# Designing a minibinder against CutA

The target is the bacterial divalent-cation tolerance protein CutA.

Target sequence: MRDAFWVYVTAENEAEAKLIAKTVVEERLAACANLLGGIQSIYWWEGKVCEGEEVALVLKTSNARKTELIDRIKQLHSYDCPCIVCLPIADGNPGFLSWIAAETS

Starting binder sequence: NEREELKKQLKSQMAEAKKILKKLKKMEPSEGVEKLFKKAEQLFKRVDEAMEKAKDPNYPDEDLELHVEYFPTIIKRIKKRLERLEQQ

A model of the two together, with the target as the first chain:
């Protein structure tokens, strides 16, 4: 079912990731958030390959809230162009997928 | 007196947001200045909201601390952009 989305977000540090996660879950824009911890990033910036440390998190939300969730994360995020990418959940535990829809309705 | 220290930090963060807004108001208008002004206004609003939550003794210290730890990230990025605009 294409009603649920796995949303991957990277943030500058743990405080930012946690603030974003708590805010969007409290506002019912996401059903839950998983804070994955620190990551090392390798990326292109201004013609160079750069390295840095970030924090990753995953949110689960419904199709109904997806656009609003993205907009809200952009408002909270320190980056000008934050990594916020949505992957449709193709299949899974039906009770859990139904729970995502229920908590974001 | 951990909560009072958090309140002091919020007051300092609000003062920084006000200084940034004052500097931006004095600069020549541009798309970059206007965009940064909106970002600084959002920062001020959120710090003000956190200060209001801090007045409620039932609001958890842990949640207040999270805000205090979050705001410097935003402030640092805004200051960096402001410095770049001032160099024009």
């Amino acid at each position: 079912m294409r009603d649920a989305f796995w949303v991957y977000v990277t943030a500058e540090n743990e405080a930012e990731a946690k603030l974003i996660a708590k805010t969007v879950v409290e506002e019912r824009l996401a059903a839950c958030a998983n804070l994955l911890g620190g990551i090392q990033s390798i990326y292109w910036w201004e013609g160079k390959v750069c390295e840095g440390e970030e924090v990753a998190l995953v949110l689960k939300t419904s199709n109904a809230r997806k656009t609003e969730l993205i907009d809200r994360i952009k408002q909270l995020h320190s980056y000008d162009c934050p990594c916020i990418v949505c992957l449709p959940i193709a299949d899974g535990n039906p009770g859990f997928l139904s729970w995502i829809a229920a908590e974001t309705s | 007196n951990e909560r009072e220290e958090l309140k002091k930090q919020l007051k300092s963060q609000m003062a920084e947001a006000k200084k940034i807004l004052k500097k931006l108001k004095k600069m020549e208008p541009s798309e970059g200045v206007e965009k940064l002004f909106k970002k600084a206004e959002q920062l001020f609003k959120r710090v003000d909201e956190a200060m209001e939550k801090a007045k409620d003794p039932n609001y958890p210290d842990e949640d207040l601390e999270l805000h205090v730890e979050y705001f410097p990230t935003i402030i640092k990025r805004i200051k960096k952009r402001l410095e770049r605009l001032e160099q024009q």

All structures and effects on binding described here are computed predictions, not laboratory measurements.

## Helix 3 and the target's Ala15 to Lys22 stretch

Q: On binder helix 3, Glu62 forms a salt bridge with target Lys18, Leu66 rests against target Ala15, Lys18 and Leu19, and Arg81 grazes target Asp80. What follows from mutating glutamate 62 to lysine, leucine 66 to glutamine and arginine 81 to leucine?

A: The variant is predicted to be strongly deleterious, with no reliable placement on the target. Lys62 probably repels target Lys18, while polar glutamine suits a greasy patch poorly. The starting design remains the incumbent, the best so far.

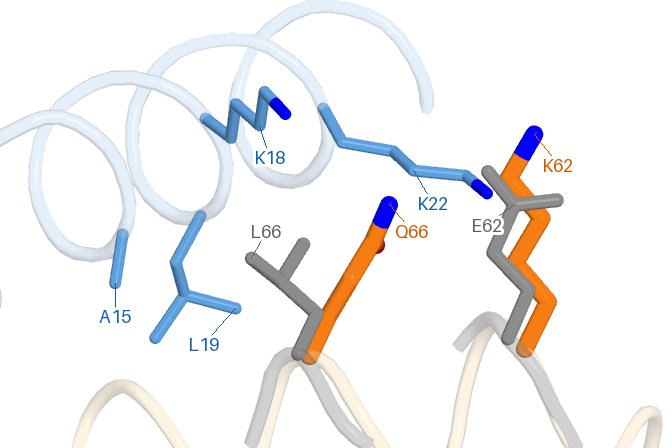
Leucine 66 to glutamine and glutamate 62 to lysine, with old side chains gray, new ones orange, and target Ala15, Lys18, Leu19 and Lys22 blue. In every panel, a dashed line is a polar contact in that particular model; a bond that most other predictions lack is treated as absent in the text.

Q: Binder His67 leans on target Leu19, and binder Glu69 skims target Ala15. What about histidine 67 to glutamine with glutamate 69 to aspartate?

A: The prediction is neutral, and the incumbent stays. Gln67 only brushes target Leu19, Asp69 still skims target Ala15, and binder Leu66 loses its packing against that alanine. These contacts seem to tolerate some loosening.

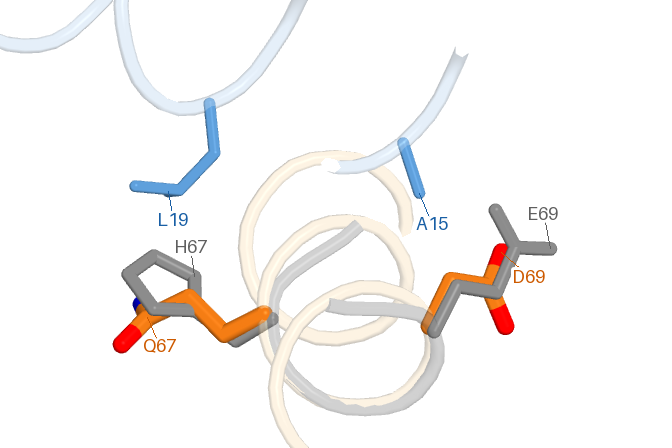
Histidine 67 to glutamine and glutamate 69 to aspartate, beside target Ala15 and Leu19.

Q: Binder Leu66 covers the patch around target Leu19, while binder Arg77 pairs with target Glu12 and lies against target Ser78 and Tyr79. How does leucine 66 to tryptophan fare with arginine 77 to phenylalanine?

A: Together they are predicted to be strongly deleterious, and no dependable complex emerges. Tryptophan may be too bulky, or the lost salt bridge may matter; this variant cannot separate the two.

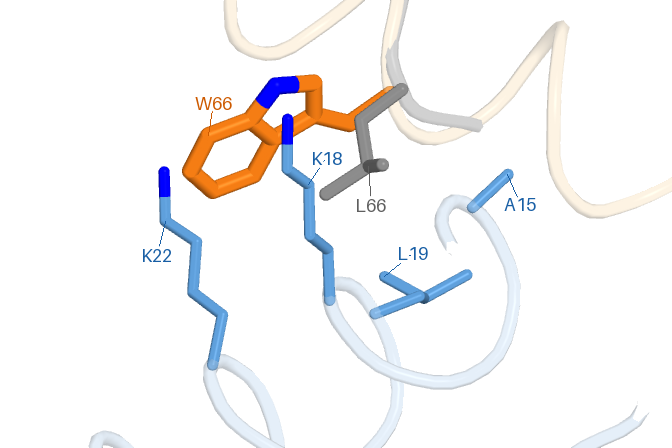
Leucine 66 to tryptophan, near target Ala15, Lys18 and Leu19.

Q: Binder Glu62 and Asp63 pair with target Lys18 and Lys22 respectively, and binder Ile74 contacts target Ser78. What if we change glutamate 62 to glutamine, aspartate 63 to arginine and isoleucine 74 to valine?

A: A strongly deleterious effect is predicted, leaving the binder's position uncertain. Removing both acids and placing a positive charge near the target's lysines probably turns attraction into repulsion.

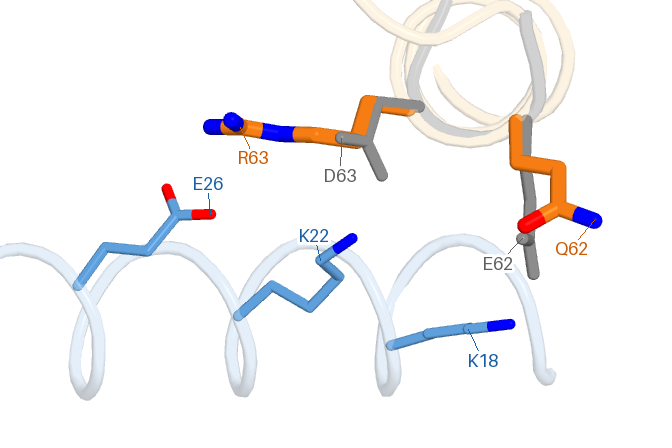
Aspartate 63 to arginine and glutamate 62 to glutamine, overlaid on the earlier pose by target Lys18, Lys22 and Glu26.

Q: Binder Leu66 and, faintly, Glu69 both meet target Ala15. What comes of leucine 66 to isoleucine and glutamate 69 to proline?

A: The pair is predicted to be strongly deleterious, without a trustworthy bound arrangement. Proline lacks the backbone hydrogen that a helix needs and may distort helix 3. Isoleucine, branching closer to the backbone, could also fit poorly.

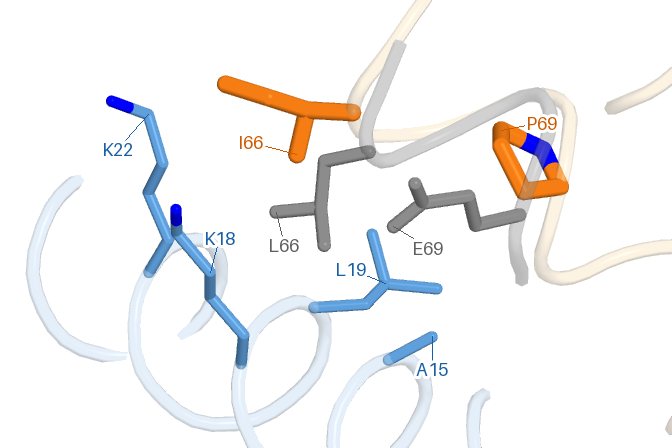
Leucine 66 to isoleucine and glutamate 69 to proline, facing target Ala15, Lys18 and Leu19.

Q: Binder Asp63 pairs with target Lys22. Binder Tyr70 lies across target Glu16 and Leu19 and hydrogen-bonds to the backbone of target Leu76. What do aspartate 63 to tyrosine and tyrosine 70 to phenylalanine do?

A: They are predicted to be strongly deleterious, and the binder cannot be placed reliably. Phenylalanine keeps the ring but lacks the hydrogen-bonding hydroxyl, and position 63 loses its charge. Either loss could be responsible.

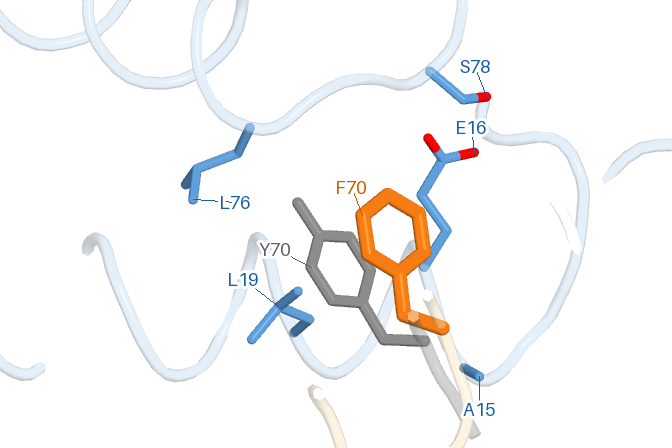
Tyrosine 70 to phenylalanine, among target Glu16, Leu19 and Leu76.

## The target's loops and the neighbouring helical patch

Q: Binder Lys39 hydrogen-bonds to the backbone of target His77, while binder Thr73 touches target Glu12 and hydrogen-bonds to target Asn13. Where do lysine 39 to histidine and threonine 73 to glutamate lead?

A: The predicted effect is strongly deleterious, with no convincing interface. Histidine may fall short of the target backbone, and the new glutamate would bring negative charge close to target Glu12.

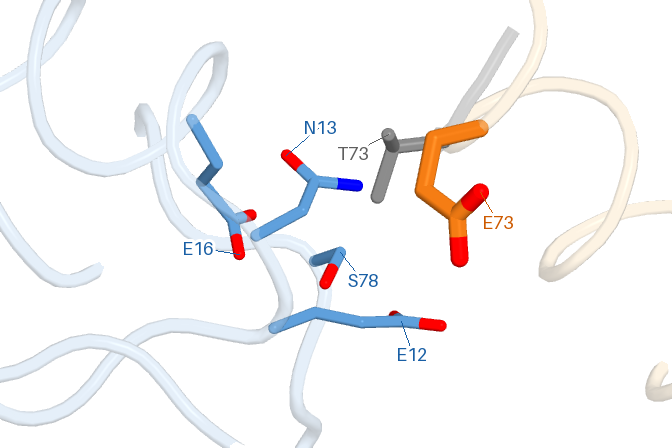
Threonine 73 to glutamate, overlaid on the earlier pose near target Glu12, Asn13 and Glu16.

Q: Binder Asp63, Leu66 and Ile74 meet the target at Lys22, the Leu19 patch and Ser78. How about aspartate 63 to glutamate, leucine 66 to glycine and isoleucine 74 to arginine?

A: This combination is predicted to be strongly deleterious, and its contacts are unresolved. Glycine removes a packing side chain and tends to destabilize helices, while arginine may crowd the target loop.

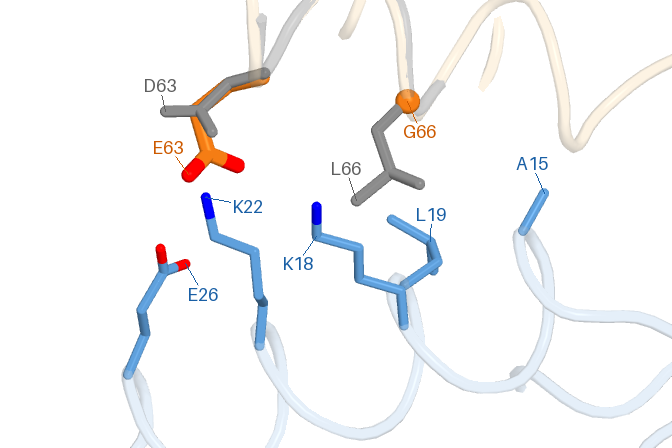
Leucine 66 to glycine and aspartate 63 to glutamate, overlaid on the earlier pose by target Leu19 and Lys22.

Q: Binder Glu69 hardly reaches target Ala15, whereas binder Arg77 engages target Glu12, Ser78 and Tyr79. What happens with glutamate 69 to alanine and arginine 77 to phenylalanine?

A: The variant is predicted to be beneficial and becomes the incumbent. Phe77 packs against all three loop residues, while Ala69 remains peripheral. Binder Lys76 takes over the salt bridge to target Glu12, and binder Arg81 settles against target Asp80. The ring plausibly supplies a broad packing surface while its neighbour supplies the charge, though alanine may also help by favoring the helix. In hindsight, tryptophan 66 is the likelier culprit in the earlier Phe77 variant.

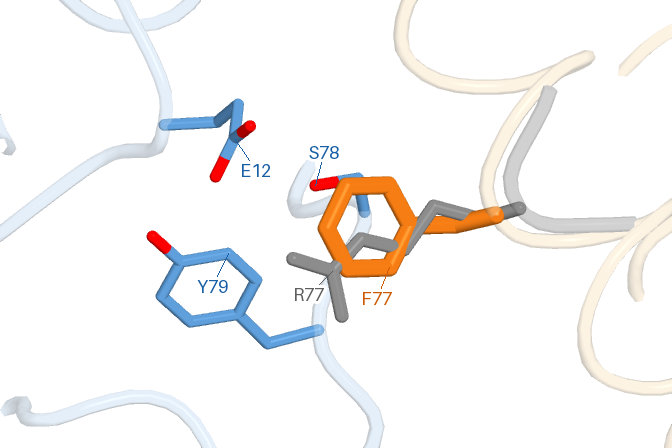
Arginine 77 to phenylalanine, beside target Glu12, Ser78 and Tyr79.

Q: Binder Ala69 grazes target Ala15. Binder Arg81 now packs and forms a salt bridge with target Asp80, and hydrogen-bonds to the backbone of target Ser78. What of alanine 69 to valine and arginine 81 to lysine?

A: These mutations are predicted to be deleterious. Val69 gains packing against target Ala15, but binder Leu66 loses it, and Lys81 keeps only the salt bridge. Binder Lys76 parts from target Glu12, and binder Lys39 trades a backbone hydrogen bond at target Lys74 for contact with target Ser78. Lysine probably cannot replace arginine's broad, multiply bonding tip, and valine may compete with Leu66.

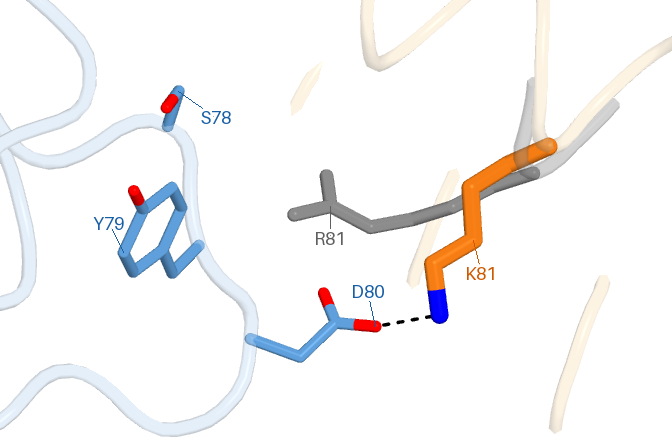
Arginine 81 to lysine, near target Ser78, Tyr79 and Asp80.

Q: With binder Leu66 on target Ala15, Lys18 and Leu19, and binder Ala69 at that patch's edge, how do leucine 66 to valine and alanine 69 to aspartate fare?

A: A deleterious effect is predicted, so the incumbent stands. Val66 meets target Lys18, Leu19 and Lys22 but misses Ala15, which Asp69 merely brushes. Binder Thr73 gains contact with target Glu16, but binder Lys39, His67 and Lys76 lose their links to target Lys74, Leu19 and Glu12 respectively. The shorter valine may reseat the helix, and both new residues are poorer helix formers.

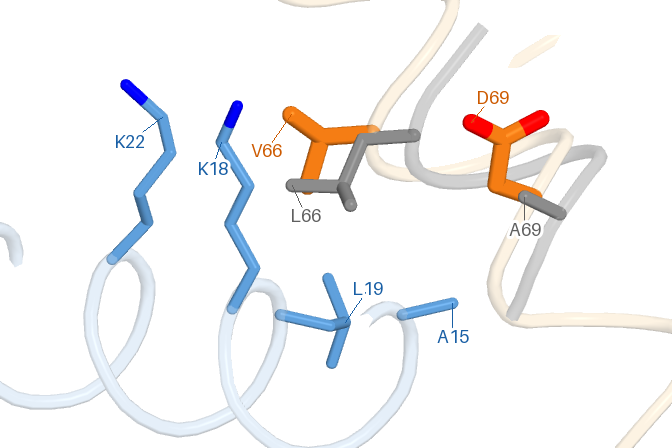
Leucine 66 to valine and alanine 69 to aspartate, opposite target Ala15, Lys18, Leu19 and Lys22.

## Helix 2 and the surface around target Gln75

Q: Binder Leu24, on helix 1, has no lasting target contact, and binder Gln42, on helix 2, just reaches target Gln75. What results from leucine 24 to alanine and glutamine 42 to phenylalanine?

A: The pair is predicted to be beneficial, and both mutations carry forward. Phe42 lies against target Gln75 and Leu76, while binder Arg46 gives up its contacts with them. Ala24 stays off the interface, so the ring's nonpolar packing is the likelier explanation, although it is not tested alone.

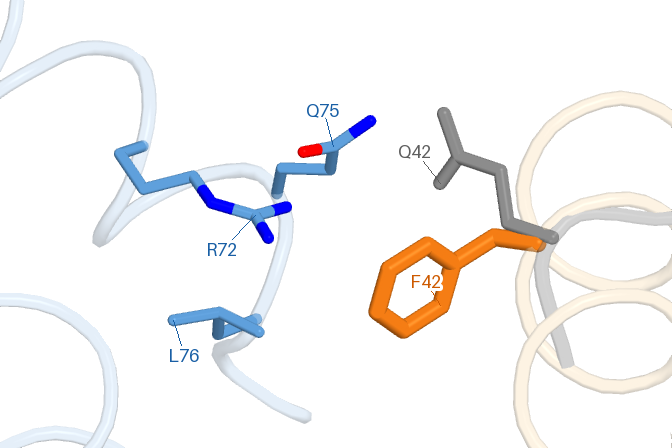
Glutamine 42 to phenylalanine, beside target Arg72, Gln75 and Leu76.

Q: Binder Lys39 hydrogen-bonds to the target backbone at Gln75 and His77, binder Tyr70 spans target Glu16, Leu19 and Leu76, and binder Lys76 pairs with target Glu12. What about lysine 39 to glutamate, tyrosine 70 to serine and lysine 76 to glutamate?

A: The set is predicted to be strongly deleterious, yielding no credible complex. Each mutation could contribute: glutamate cannot donate hydrogen bonds to backbone carbonyls, serine leaves the ring's space empty, and Glu76 would face another acid.

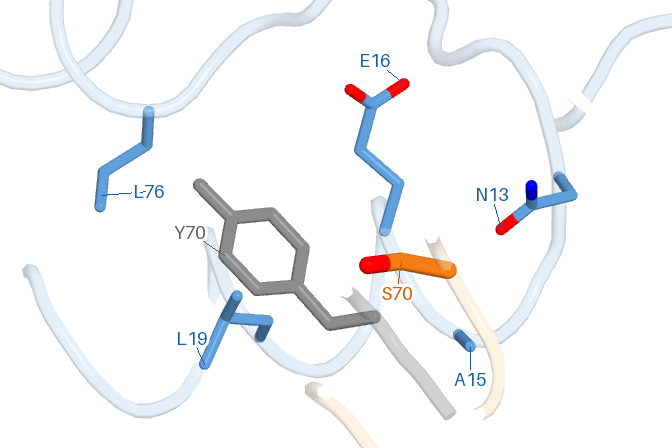
Tyrosine 70 to serine, among target Glu16, Leu19 and Leu76.

Q: Binder Lys39 holds those backbone bonds, Lys45 has no consistent target partner, and Arg46 sits near the like-charged target Arg72. What if we change lysine 39 to arginine, lysine 45 to asparagine and arginine 46 to methionine?

A: The predicted effect is beneficial, making this variant the incumbent. Arg39 keeps the backbone bonds, Asn45 remains off the interface, and Met46 lightly touches target Leu19 and Leu76. Relief of charge repulsion is a plausible reason, but no single mutation can take the credit.

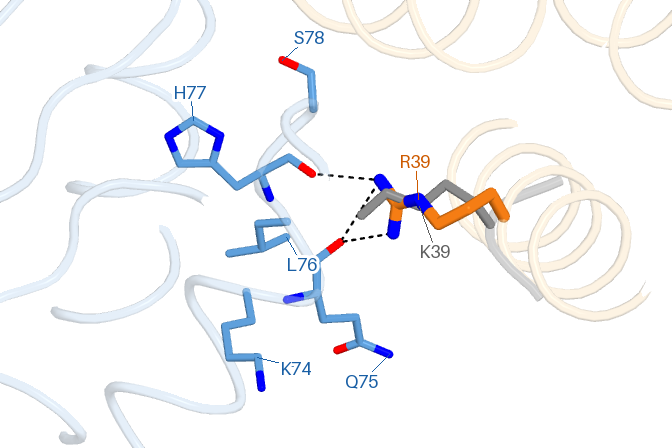
Lysine 39 to arginine, near target Gln75, Leu76 and His77.

## Helix 3 from Leu66 to Arg84

Q: Binder Phe77 covers target Glu12, Ser78 and Tyr79, and binder Arg81 and Arg84 both form salt bridges with target Asp80. What follows from phenylalanine 77 to asparagine, arginine 81 to aspartate and arginine 84 to histidine?

A: The mutations are predicted to be strongly deleterious, with no well-defined binding mode. Losing the ring probably costs packing, while target Asp80 would face an acid and a mostly neutral histidine.

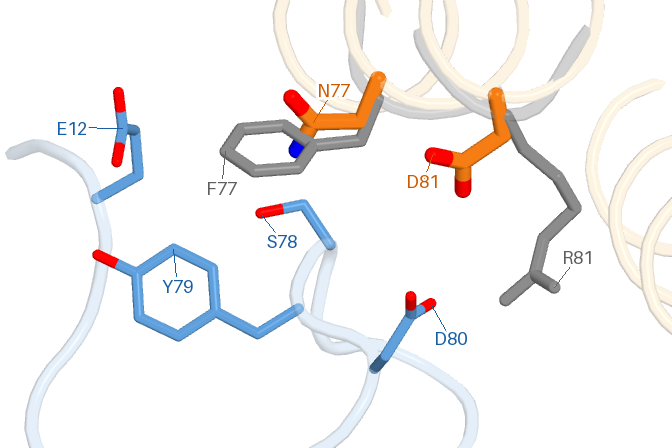
Phenylalanine 77 to asparagine and arginine 81 to aspartate, overlaid on the earlier pose by target Glu12, Tyr79 and Asp80.

Q: Binder Tyr70 links target Glu16 and Leu19 with Leu76, and binder Ile74 rests on target Ser78. How do tyrosine 70 to leucine and isoleucine 74 to leucine fare?

A: A strongly deleterious result is predicted, and the docking is uncertain. Hydrophobicity alone seems insufficient: leucine lacks tyrosine's ring and hydroxyl, and differs from isoleucine in shape.

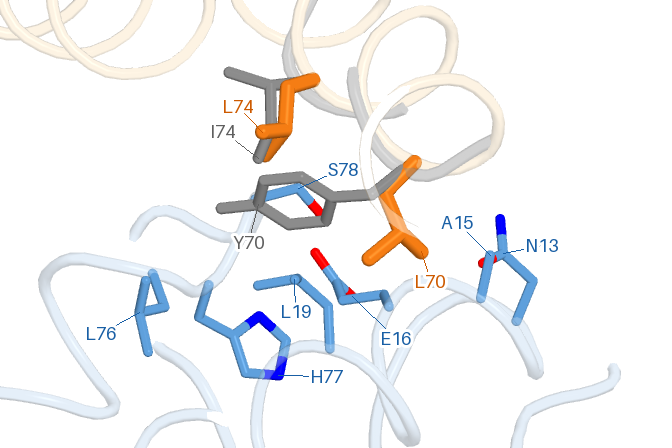
Tyrosine 70 to leucine and isoleucine 74 to leucine, overlaid on the earlier pose near target Leu19, Leu76 and Ser78.

Q: Binder Leu66 sits on target Ala15, Lys18 and Leu19, with binder Ile74 against target Ser78. What comes of leucine 66 to arginine and isoleucine 74 to asparagine?

A: The variant is predicted to be strongly deleterious and finds no reliable seat, so the incumbent stays. Both packing residues become polar, and arginine is probably repelled by target Lys18 and Lys22.

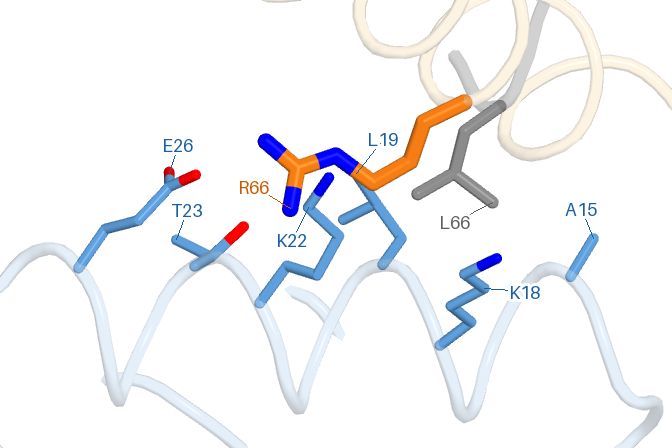
Leucine 66 to arginine, overlaid on the earlier pose beside target Lys18, Leu19 and Lys22.

## The whole interface

The best design overall is: NEREELKKQLKSQMAEAKKILKKAKKMEPSEGVEKLFKRAEFLFNMVDEAMEKAKDPNYPDEDLELHVAYFPTIIKFIKKRLERLEQQ

It carries Ala24, Arg39, Phe42, Asn45, Met46, Ala69 and Phe77. Together these mutations are predicted to be strongly beneficial relative to the start, and the interface is modelled with confidence.

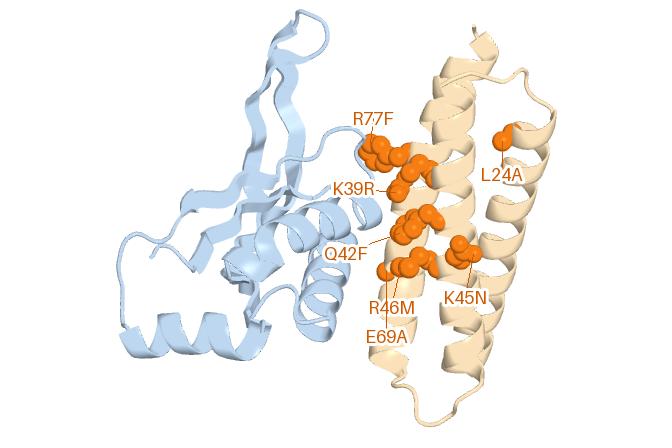
The final complex, with the target pale blue, the binder pale orange and side chains that differ from the start as orange spheres.

On binder helix 3, the predictions favor leucine at 66 against the target's Leu19 patch, tyrosine at 70 for packing and a backbone hydrogen bond, and Thr73, Ile74 and an aromatic ring at 77 against the target's loops. Complementary charges flank this core: an acid at 63 for target Lys22, lysine at 76 for target Glu12, and arginines at 81 and 84 for target Asp80. On helix 2, they favor a long hydrogen-bond donor at 39, phenylalanine at 42 and an uncharged residue at 46.

Because every variant combines mutations, these individual preferences are inferences. With that caution, the predictions favor keeping binder position 69 small and helix-friendly, and avoiding like charges across the interface, proline or glycine within helix 3, and changes of size, shape or polarity at 66, 70 and 74.